Side-chain changes in a nanobody modelled against an Acidobacteriota DUF5678 protein

The surface this nanobody covers on its target, a DUF5678 domain-containing protein from Acidobacteriota, spans helices, strands and a loop at the end of the chain, and it mixes charged with nonpolar side chains. All structures and outcomes described here were computed, and none was measured in an experiment.

Target sequence: MQTNLEQVTKIIRTLPLEDFNKVREVLDEEEQECKRIETDKKIGLEQRIEKFKKAEKWLSKNREKYMNQWVCLEGARLVAHGTDALEVHRKAKEAGIEIPFMEHIIDESLPFGGW

Starting nanobody sequence: EVQLVESGGGLVQPGGSLTLSCAASGSTYAFDQMAWYRQAPGKKRELVAGITLAGTTKYMDSVKGRFTISRDNAKNSVYLQMNSLRAEDTAVYYCAALSFAVGRVEYWGQGTLVTVSS

Predicted complex (target, then binder):
Amino acid sequence: MQTNLEQVTKIIRTLPLEDFNKVREVLDEEEQECKRIETDKKIGLEQRIEKFKKAEKWLSKNREKYMNQWVCLEGARLVAHGTDALEVHRKAKEAGIEIPFMEHIIDESLPFGGW
Amino acid sequence: EVQLVESGGGLVQPGGSLTLSCAASGSTYAFDQMAWYRQAPGKKRELVAGITLAGTTKYMDSVKGRFTISRDNAKNSVYLQMNSLRAEDTAVYYCAALSFAVGRVEYWGQGTLVTVSS
């Protein structure tokens, strides 16, 4: 019986060259989703809530310092920041953060960015 | 796949009350930041209220003191209690889930109509 890996490999070997980047993008997206699901299984709901509380407390204290920036937090730890959301997300991924807390800090009184 | 299903809209008289519900299914992390938006005819969609996984809430000024957002984390459900309704609250109300990756609404519900007849 062929494994799913063997079947997928055969399909990939038939792809035209122009499709390889698209397949790579799909694989990256699916891998990220699988990692999110696995992390959820390992981190209970109560632990996720506590991490979120720490991030929200950090935001209440630091909003003005990072005005008009994206921030990425791991609990109360600032992992990355900058003006480009995709760059900040990429830096968080490179630092090994599976489920980043990302916020766009804008010139509003609301605690959530990016609404 | 993430799905958001709103319910509880309807016709209500000024000064009345209505509770909207949003049942969410799919990835659990998509529900860490949830919100209600509304759109009146001819107007842009606007934020009404938001709530985080930790229960931290925020409200637009025009609804503070009248609307209450809440959530049930075990059910992945978000609620909007609307009291002291006014004609200007008439709109289609949308449940929304925000994306961590881009800090924007990633998923929208289909909406539920709230009509406040004067």
């Amino acid at each position: 019986m062929q494994t799913n890996l063997e079947q997928v490999t055969k399909i990939i070997r038939t792809l035209p060259l122009e499709d390889f980047n698209k397949v790579r993008e799909v694989l990256d997206e699916e891998e990220q989703e699988c990692k999110r699901i696995e992390t959820d299984k390992k981190i209970g709901l109560e632990q996720r809530i506590e991490k979120f509380k720490k991030a929200e407390k950090w935001l209440s204290k630091n909003r003005e310092k990072y005005m008009n920036q994206w921030v990425c937090l791991e609990g109360a730890r600032l992992v990355a920041h900058g003006t480009d959301a995709l760059e900040v997300h990429r830096k968080a991924k490179e630092a090994g953060i599976e489920i980043p807390f990302m916020e766009h800090i804008i010139d509003e009184s609301l605690p959530f960015g990016g609404w | 796949e993430v799905q958001l299903v709103e319910s509880g809209g309807g016709l209500v008289q000024p000064g009345g009350s209505l509770t909207l519900s949003c049942a969410a299914s799919g990835s659990t992390y998509a529900f860490d930041q949830m919100a209600w938006y509304r759109q009146a005819p001819g107007k842009k969609r606007e934020l009404v209220a938001g709530i985080t996984l930790a229960g931290t809430t925020k409200y637009m000024d025009s609804v503070k003191g009248r609307f209450t957002i809440s959530r049930d984390n075990a059910k992945n459900s978000v609620y909007l209690q609307m009291n002291s309704l006014r004609a200007e609250d008439t709109a289609v109300y949308y449940c929304a889930a925000l994306s961590f990756a881009v800090g924007r609404v990633e998923y929208w519900g289909q909406g539920t109509l709230v009509t406040v007849s004067s």

Numbering runs sequentially along each chain, without an antibody scheme. Every substitution was in the binder, within its three recognition loops, CDR1, CDR2 and CDR3. Each mutant was built on and compared with the current lead, the best design up to that point. The starting nanobody, which could not be placed reliably on the target, held that role first.

The first mutant was L53D+L98I+G103L, at positions with no established contacts. It was predicted to be harmful. It added a negative charge to CDR2 and bulk to CDR3, but its placement was also uncertain, so no contact explained the result.

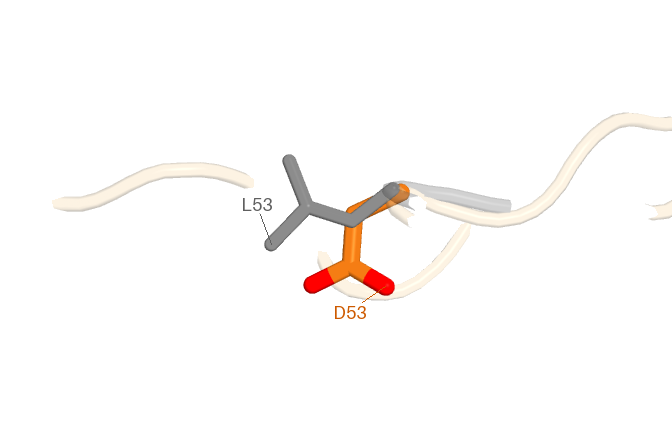
L53D, with the old binder laid onto the new pose, the old side chain gray and the new one orange; target residues, blue elsewhere, are too distant to be drawn. Dashes in these pictures mark polar contacts in a single prediction; a bond that most other predictions lack is treated as absent in the text.

T52F+A101Y put aromatic rings in place of two small side chains whose partners were unknown. The modelled interaction got weaker. With the binder still unsettled on the target, neither ring could be singled out.

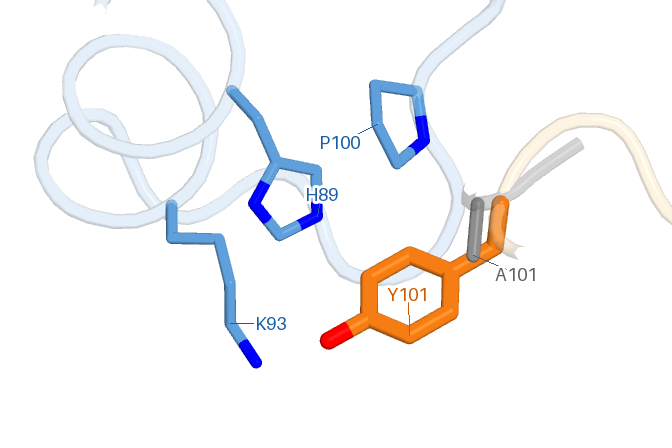
A101Y with target residues H89, K93 and P100.

Next, L53F+V102L enlarged two nonpolar residues, again without known contacts. The modelled interface deteriorated. No dependable arrangement emerged to show why, and the starting nanobody remained the current lead.

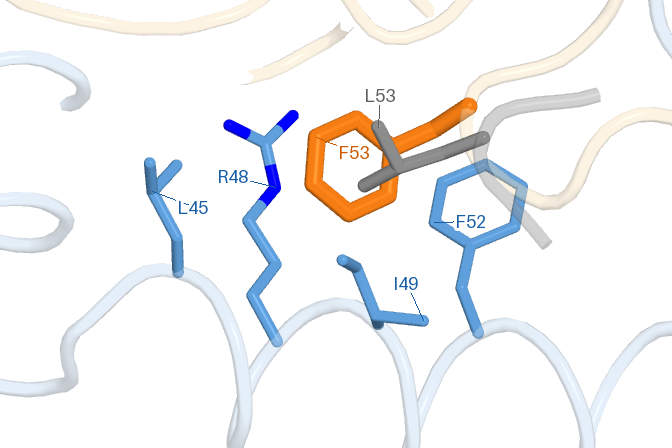
L53F with target residues L45, R48, I49 and F52.

Q33K+F100L added a positive charge to CDR1 and removed a ring from CDR3, at two more positions with undefined partners. The pair was predicted to be helpful and became the current lead. The binder now had a credible placement, in which K33 formed a salt bridge, a pairing of opposite charges, with target E103, while L100 lay against target F52 and F101. A charge pair beside a nonpolar contact plausibly helped fix the orientation, although neither substitution was tested alone.

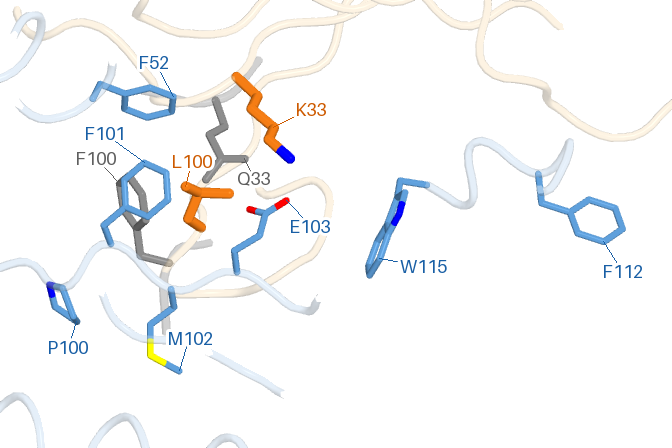
Q33K and F100L with target residues including F52, F101 and E103.

In the current lead, D32 paired with target R48 and rested on target F52, L53 lay against target R48, I49 and F52, and G103 grazed target W115. Changing all three with D32V+L53V+G103F was predicted to be very damaging. The binder lost its defined placement. Valine cannot form a salt bridge and has less reach than leucine, and either loss may have contributed.

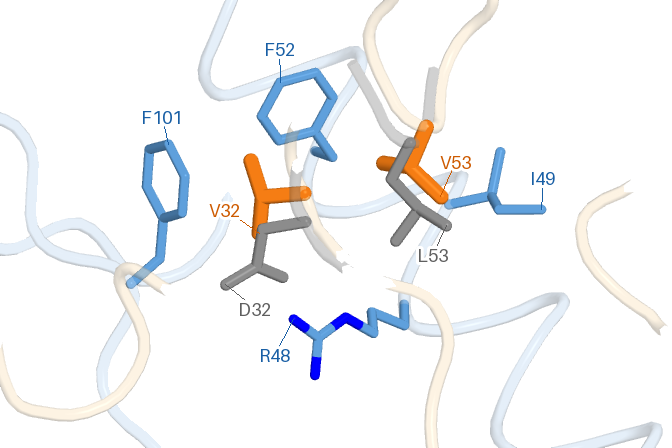
D32V and L53V with target residues R48, I49, F52 and F101.

A30P+A54T+L100E altered A30, which had no consistent partner, A54, which touched target F52 and K53, and L100, which met target F52 and F101. The modelled interaction got weaker, and the placement became unreliable. Glutamate is costly to bury against nonpolar rings, which offers one possible reason.

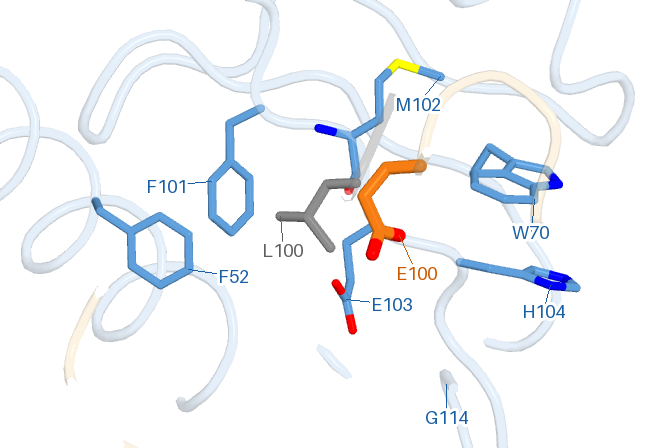
L100E with target residues including F52, W70, F101 and E103.

Y29R+L53R+R104Y replaced a tyrosine that brushed target R48, the leucine on target R48, I49 and F52, and an arginine without a lasting contact. The modelled interface deteriorated sharply, leaving no trustworthy arrangement. Both new arginines would have been near target R48, so repulsion between positive charges may have played a part.

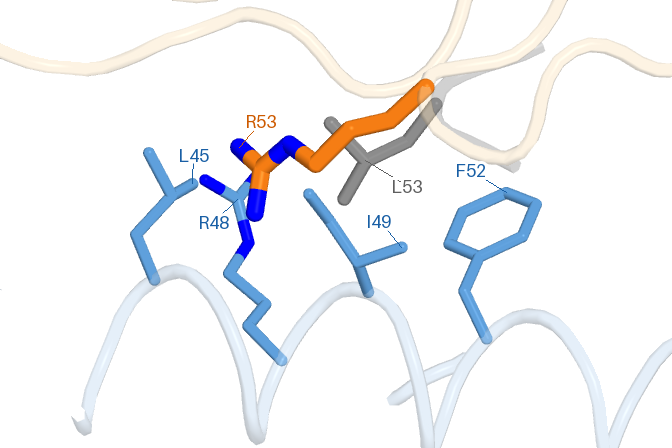
L53R, laid onto the earlier design's pose, with target residues L45, R48, I49 and F52.

Y29P+L53I+L100V revisited Y29 at the edge of target R48, L53 on the nearby helical patch, and L100 on target F52 and F101. The modelled interface improved, and this mutant became the current lead. P29 still only brushed target R48, while I53 kept leucine's partners and added target L45. V100 retained both rings and made a backbone-to-backbone hydrogen bond with target M102, and binder K33 gained contact with target F52. The fit may have become closer while staying nonpolar, but the credit belongs to the set.

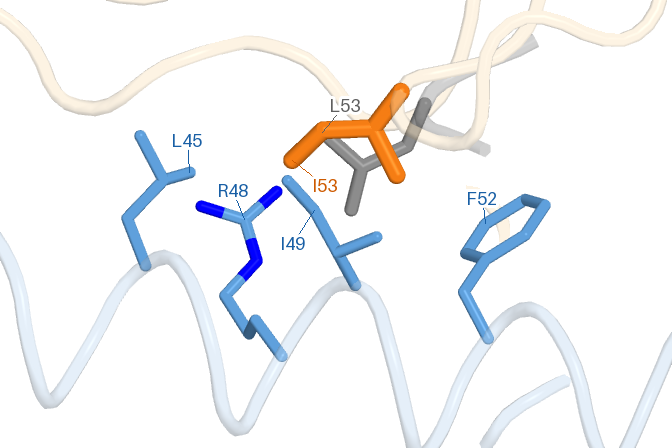
L53I with target residues L45, R48, I49 and F52.

F31A+S99I+V100L followed. F31 had skimmed target R48, S99 had no regular partner, and V100 had contacted target F52, F101 and M102. The combination was predicted to be very harmful. Neither A31 nor I99 engaged the target, L100 only grazed target P100, and binder K33 lost its contact with target F52 and its hydrogen bond to the backbone of target G114. Leucine had served at position 100 in an earlier lead, so the accompanying substitutions may have disturbed the loops.

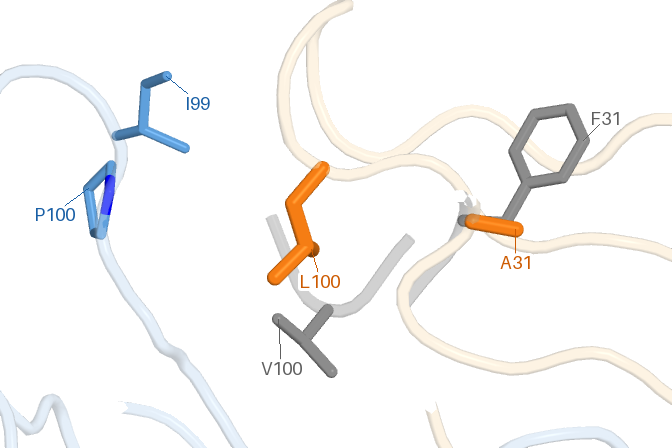
F31A and V100L, with the old binder laid onto the new pose, and target residues I99 and P100.

P29S+D32S+V100N placed neutral polar residues where P29 had brushed target R48, D32 had paired with it, and V100 had met the two target rings. The modelled interaction got weaker. S29 remained marginal, and S32 kept target F52 but lost the salt bridge. N100 gave up target F52 while adding hydrogen bonds to target E103 and the M102 backbone. The new bonds apparently did not repay the lost charge pairing and packing.

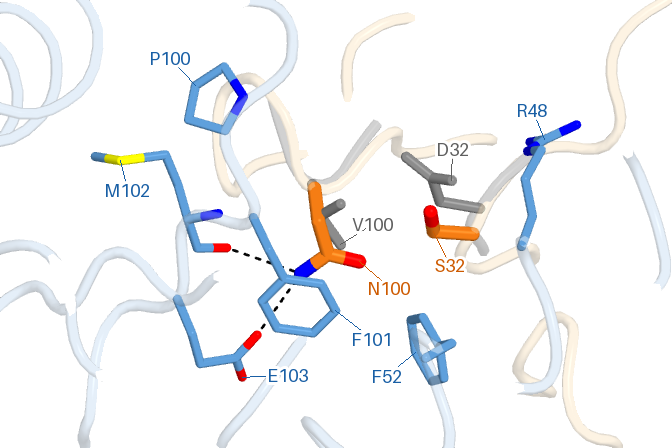
D32S and V100N with target residues including R48, F52, M102 and E103.

P29E+I51W+A101Y changed three lightly engaged residues: P29 by target R48, I51 by target W115, and A101 by target H89, I99, P100 and M102. It was predicted to be highly damaging. Y101 did hydrogen-bond to target H89 and press against it and target P100, but E29 had no stable partner and W51 gained nothing. Elsewhere, binder A30 lost its backbone hydrogen bond to target R48, and binder K33 and N73 left target F52 and L45, respectively. A local gain seems to have been outweighed by a poorer overall fit.

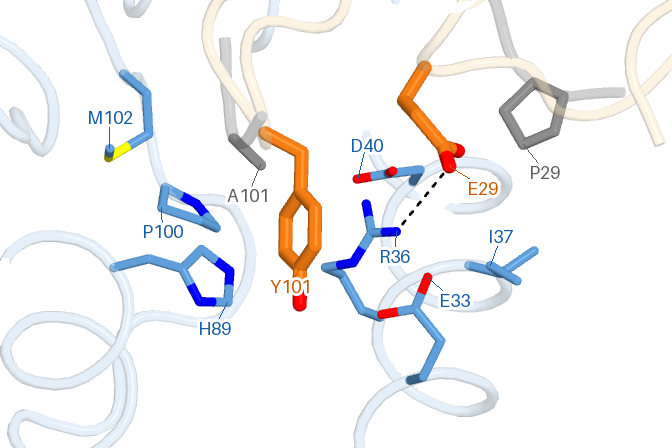
P29E and A101Y with target residues including E33, R36, H89 and P100.

A30M+K33N+I53M involved A30, bonded through its backbone to target R48, I53 on the helical patch, and K33, which reached target F52, E103, G114 and W115. The modelled interface deteriorated greatly. M30 kept the bond and added target L45 and I49, whereas M53 lost target L45 and N33 retained only target W115. Binder T52 also traded target W115 for F112. Asparagine is shorter than lysine and uncharged, making the lost salt bridge a likely contributor.

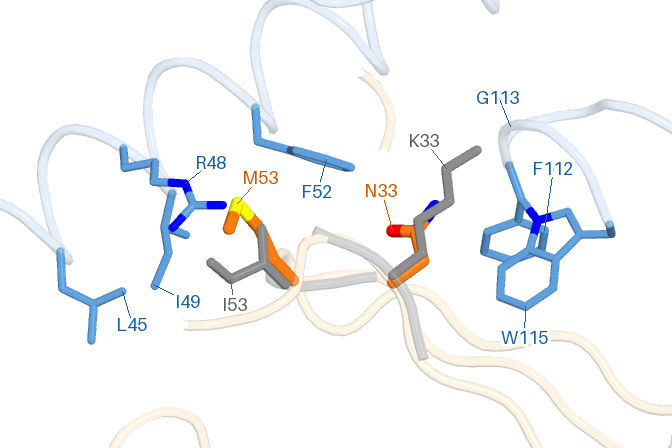
K33N and I53M with target residues including L45, I49, F52 and W115.

Before A54W+K58N+L98F, A54 had rested on target K53, and both K58 and L98 on target W115. The modelled interaction got much weaker with these substitutions, and the binder could no longer be placed reliably. The large rings may not have fitted, and shortening residue 58 may have removed support from the target tryptophan.

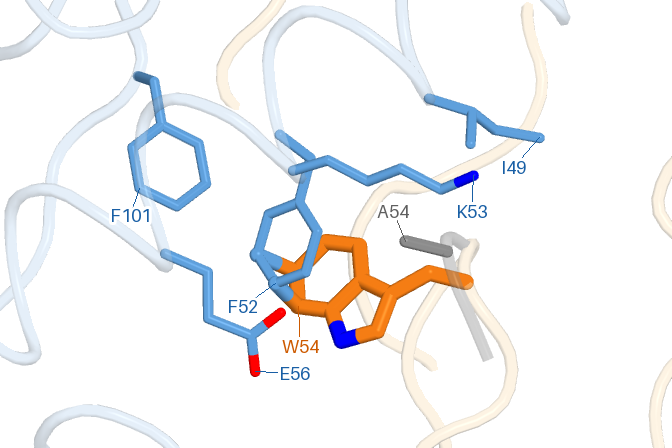
A54W with target residues including I49, F52, K53 and E56.

D32A+G50I+T52F replaced the aspartate paired with target R48, a glycine just touching target W115, and a threonine that contacted target F52 and W115 and hydrogen-bonded to target E56. This was predicted to be severely harmful, and no clear placement survived. Losing two polar interactions while adding bulk near the target tryptophan could account for it.

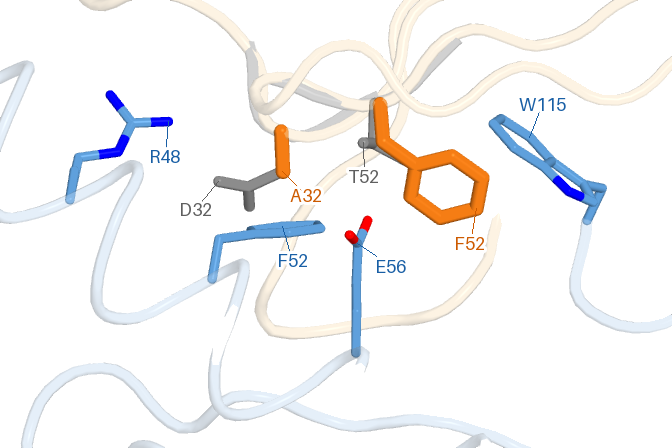
D32A and T52F, laid onto the earlier design's pose, with target residues R48, F52, E56 and W115.

I53L+V100L+V105T changed I53 on target L45, R48, I49 and F52, V100 on target F52, F101 and M102, and V105, which had no persistent contact. It was predicted to be advantageous and became the current lead. The binder shifted on the target: L53 kept the helical patch apart from L45, and L100 now met target W70, M102 and E103. Binder K33 exchanged target F52 and G114 for contact with F112 and a hydrogen bond to the W115 backbone, though it also approached the like-charged target R63. T105 made no regular contact, so any effect it had was probably indirect. The gain may reflect the new seating as a whole.

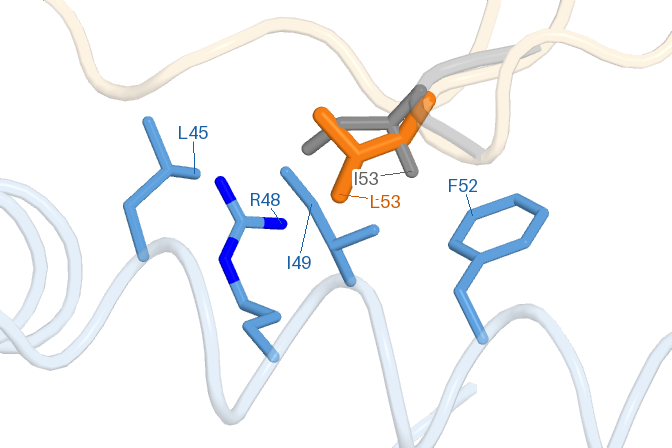
I53L, with the old binder laid onto the new pose, and target residues L45, R48, I49 and F52.

In this arrangement P29 lay against target E33, R36 and I37, T56 hydrogen-bonded to target E56, and E106 rested on target P111. With P29Y+T56I+E106D, the modelled interface deteriorated markedly. Y29 merely skimmed target R48, I56 touched target E56 without the bond, and the shorter D106 lost contact. Binder L100 also left target W70 and M102. Each substitution gave something up, so the losses probably accumulated.

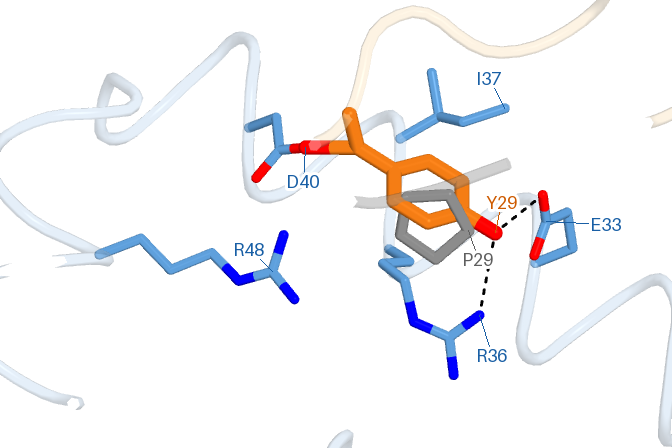
P29Y with target residues E33, R36, I37, D40 and R48.

L53Y+S99D+G103I altered L53 on target R48, I49 and F52, the unengaged S99, and G103 at the fringe of target W70 and A85. The modelled interaction got far weaker. Y53 met only target L45 and I49, D99 found no partner, and I103 grazed target W70 and L86. Binder E106 gained target F112 as binder A35 lost it, and both A30 and D32 lost their bonds to target R48. The larger tyrosine may have displaced the neighbouring CDR1, though its effect was not isolated.

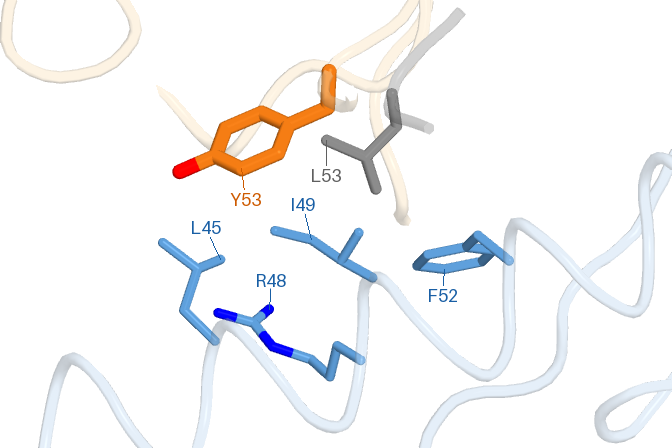
L53Y with target residues L45, R48, I49 and F52.

The best design overall was the lead produced by I53L+V100L+V105T, which differed from the start by Y29P+Q33K+F100L+V105T. Its modelled interaction was far stronger than that of the starting nanobody, and its interface was predicted with moderate confidence.

Final nanobody sequence: EVQLVESGGGLVQPGGSLTLSCAASGSTPAFDKMAWYRQAPGKKRELVAGITLAGTTKYMDSVKGRFTISRDNAKNSVYLQMNSLRAEDTAVYYCAALSLAVGRTEYWGQGTLVTVSS

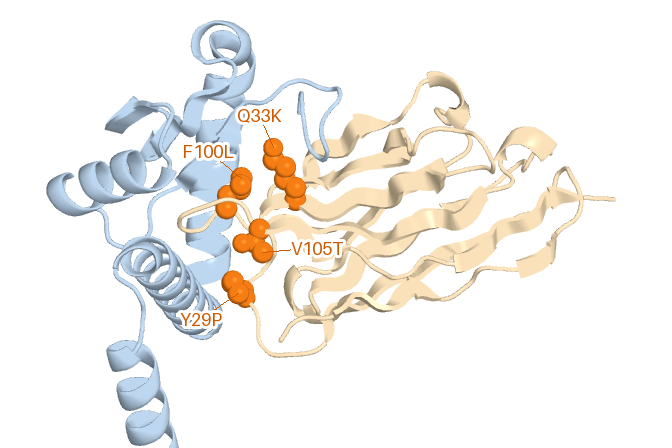
The whole final complex, with the target pale blue, the binder pale orange and side chains that differ from the start as orange spheres.

Along the target's helices, the predictions favor an acidic binder residue at 32 to pair with target R36 and R48, and a medium-sized nonpolar one at 53, leucine or isoleucine, against target R48, I49 and F52. Around these, they favor a compact proline at binder position 29, small residues at 30 and 54, and threonines at 52 and 56, whose hydroxyl groups can bond to target E56.

Toward the strands and terminal loop, they favor a long, positive side chain at binder position 33 to reach target E103, and an aliphatic one at 100, where leucine met target W70 and M102. Binder A35, L47, K58, A96 and L98 supplied packing around target F112 and W115, while binder E106 and W108 covered target P111.

The predictions disfavor removing the charges at binder positions 32 and 33, placing charged or aromatic residues at 53, making 100 polar, or adding large rings at 52 and 54. Because substitutions always came in groups, each of these preferences is an inference. Taken together, they favor a binder that keeps its charge pairs and covers the target's exposed rings with nonpolar side chains of modest size.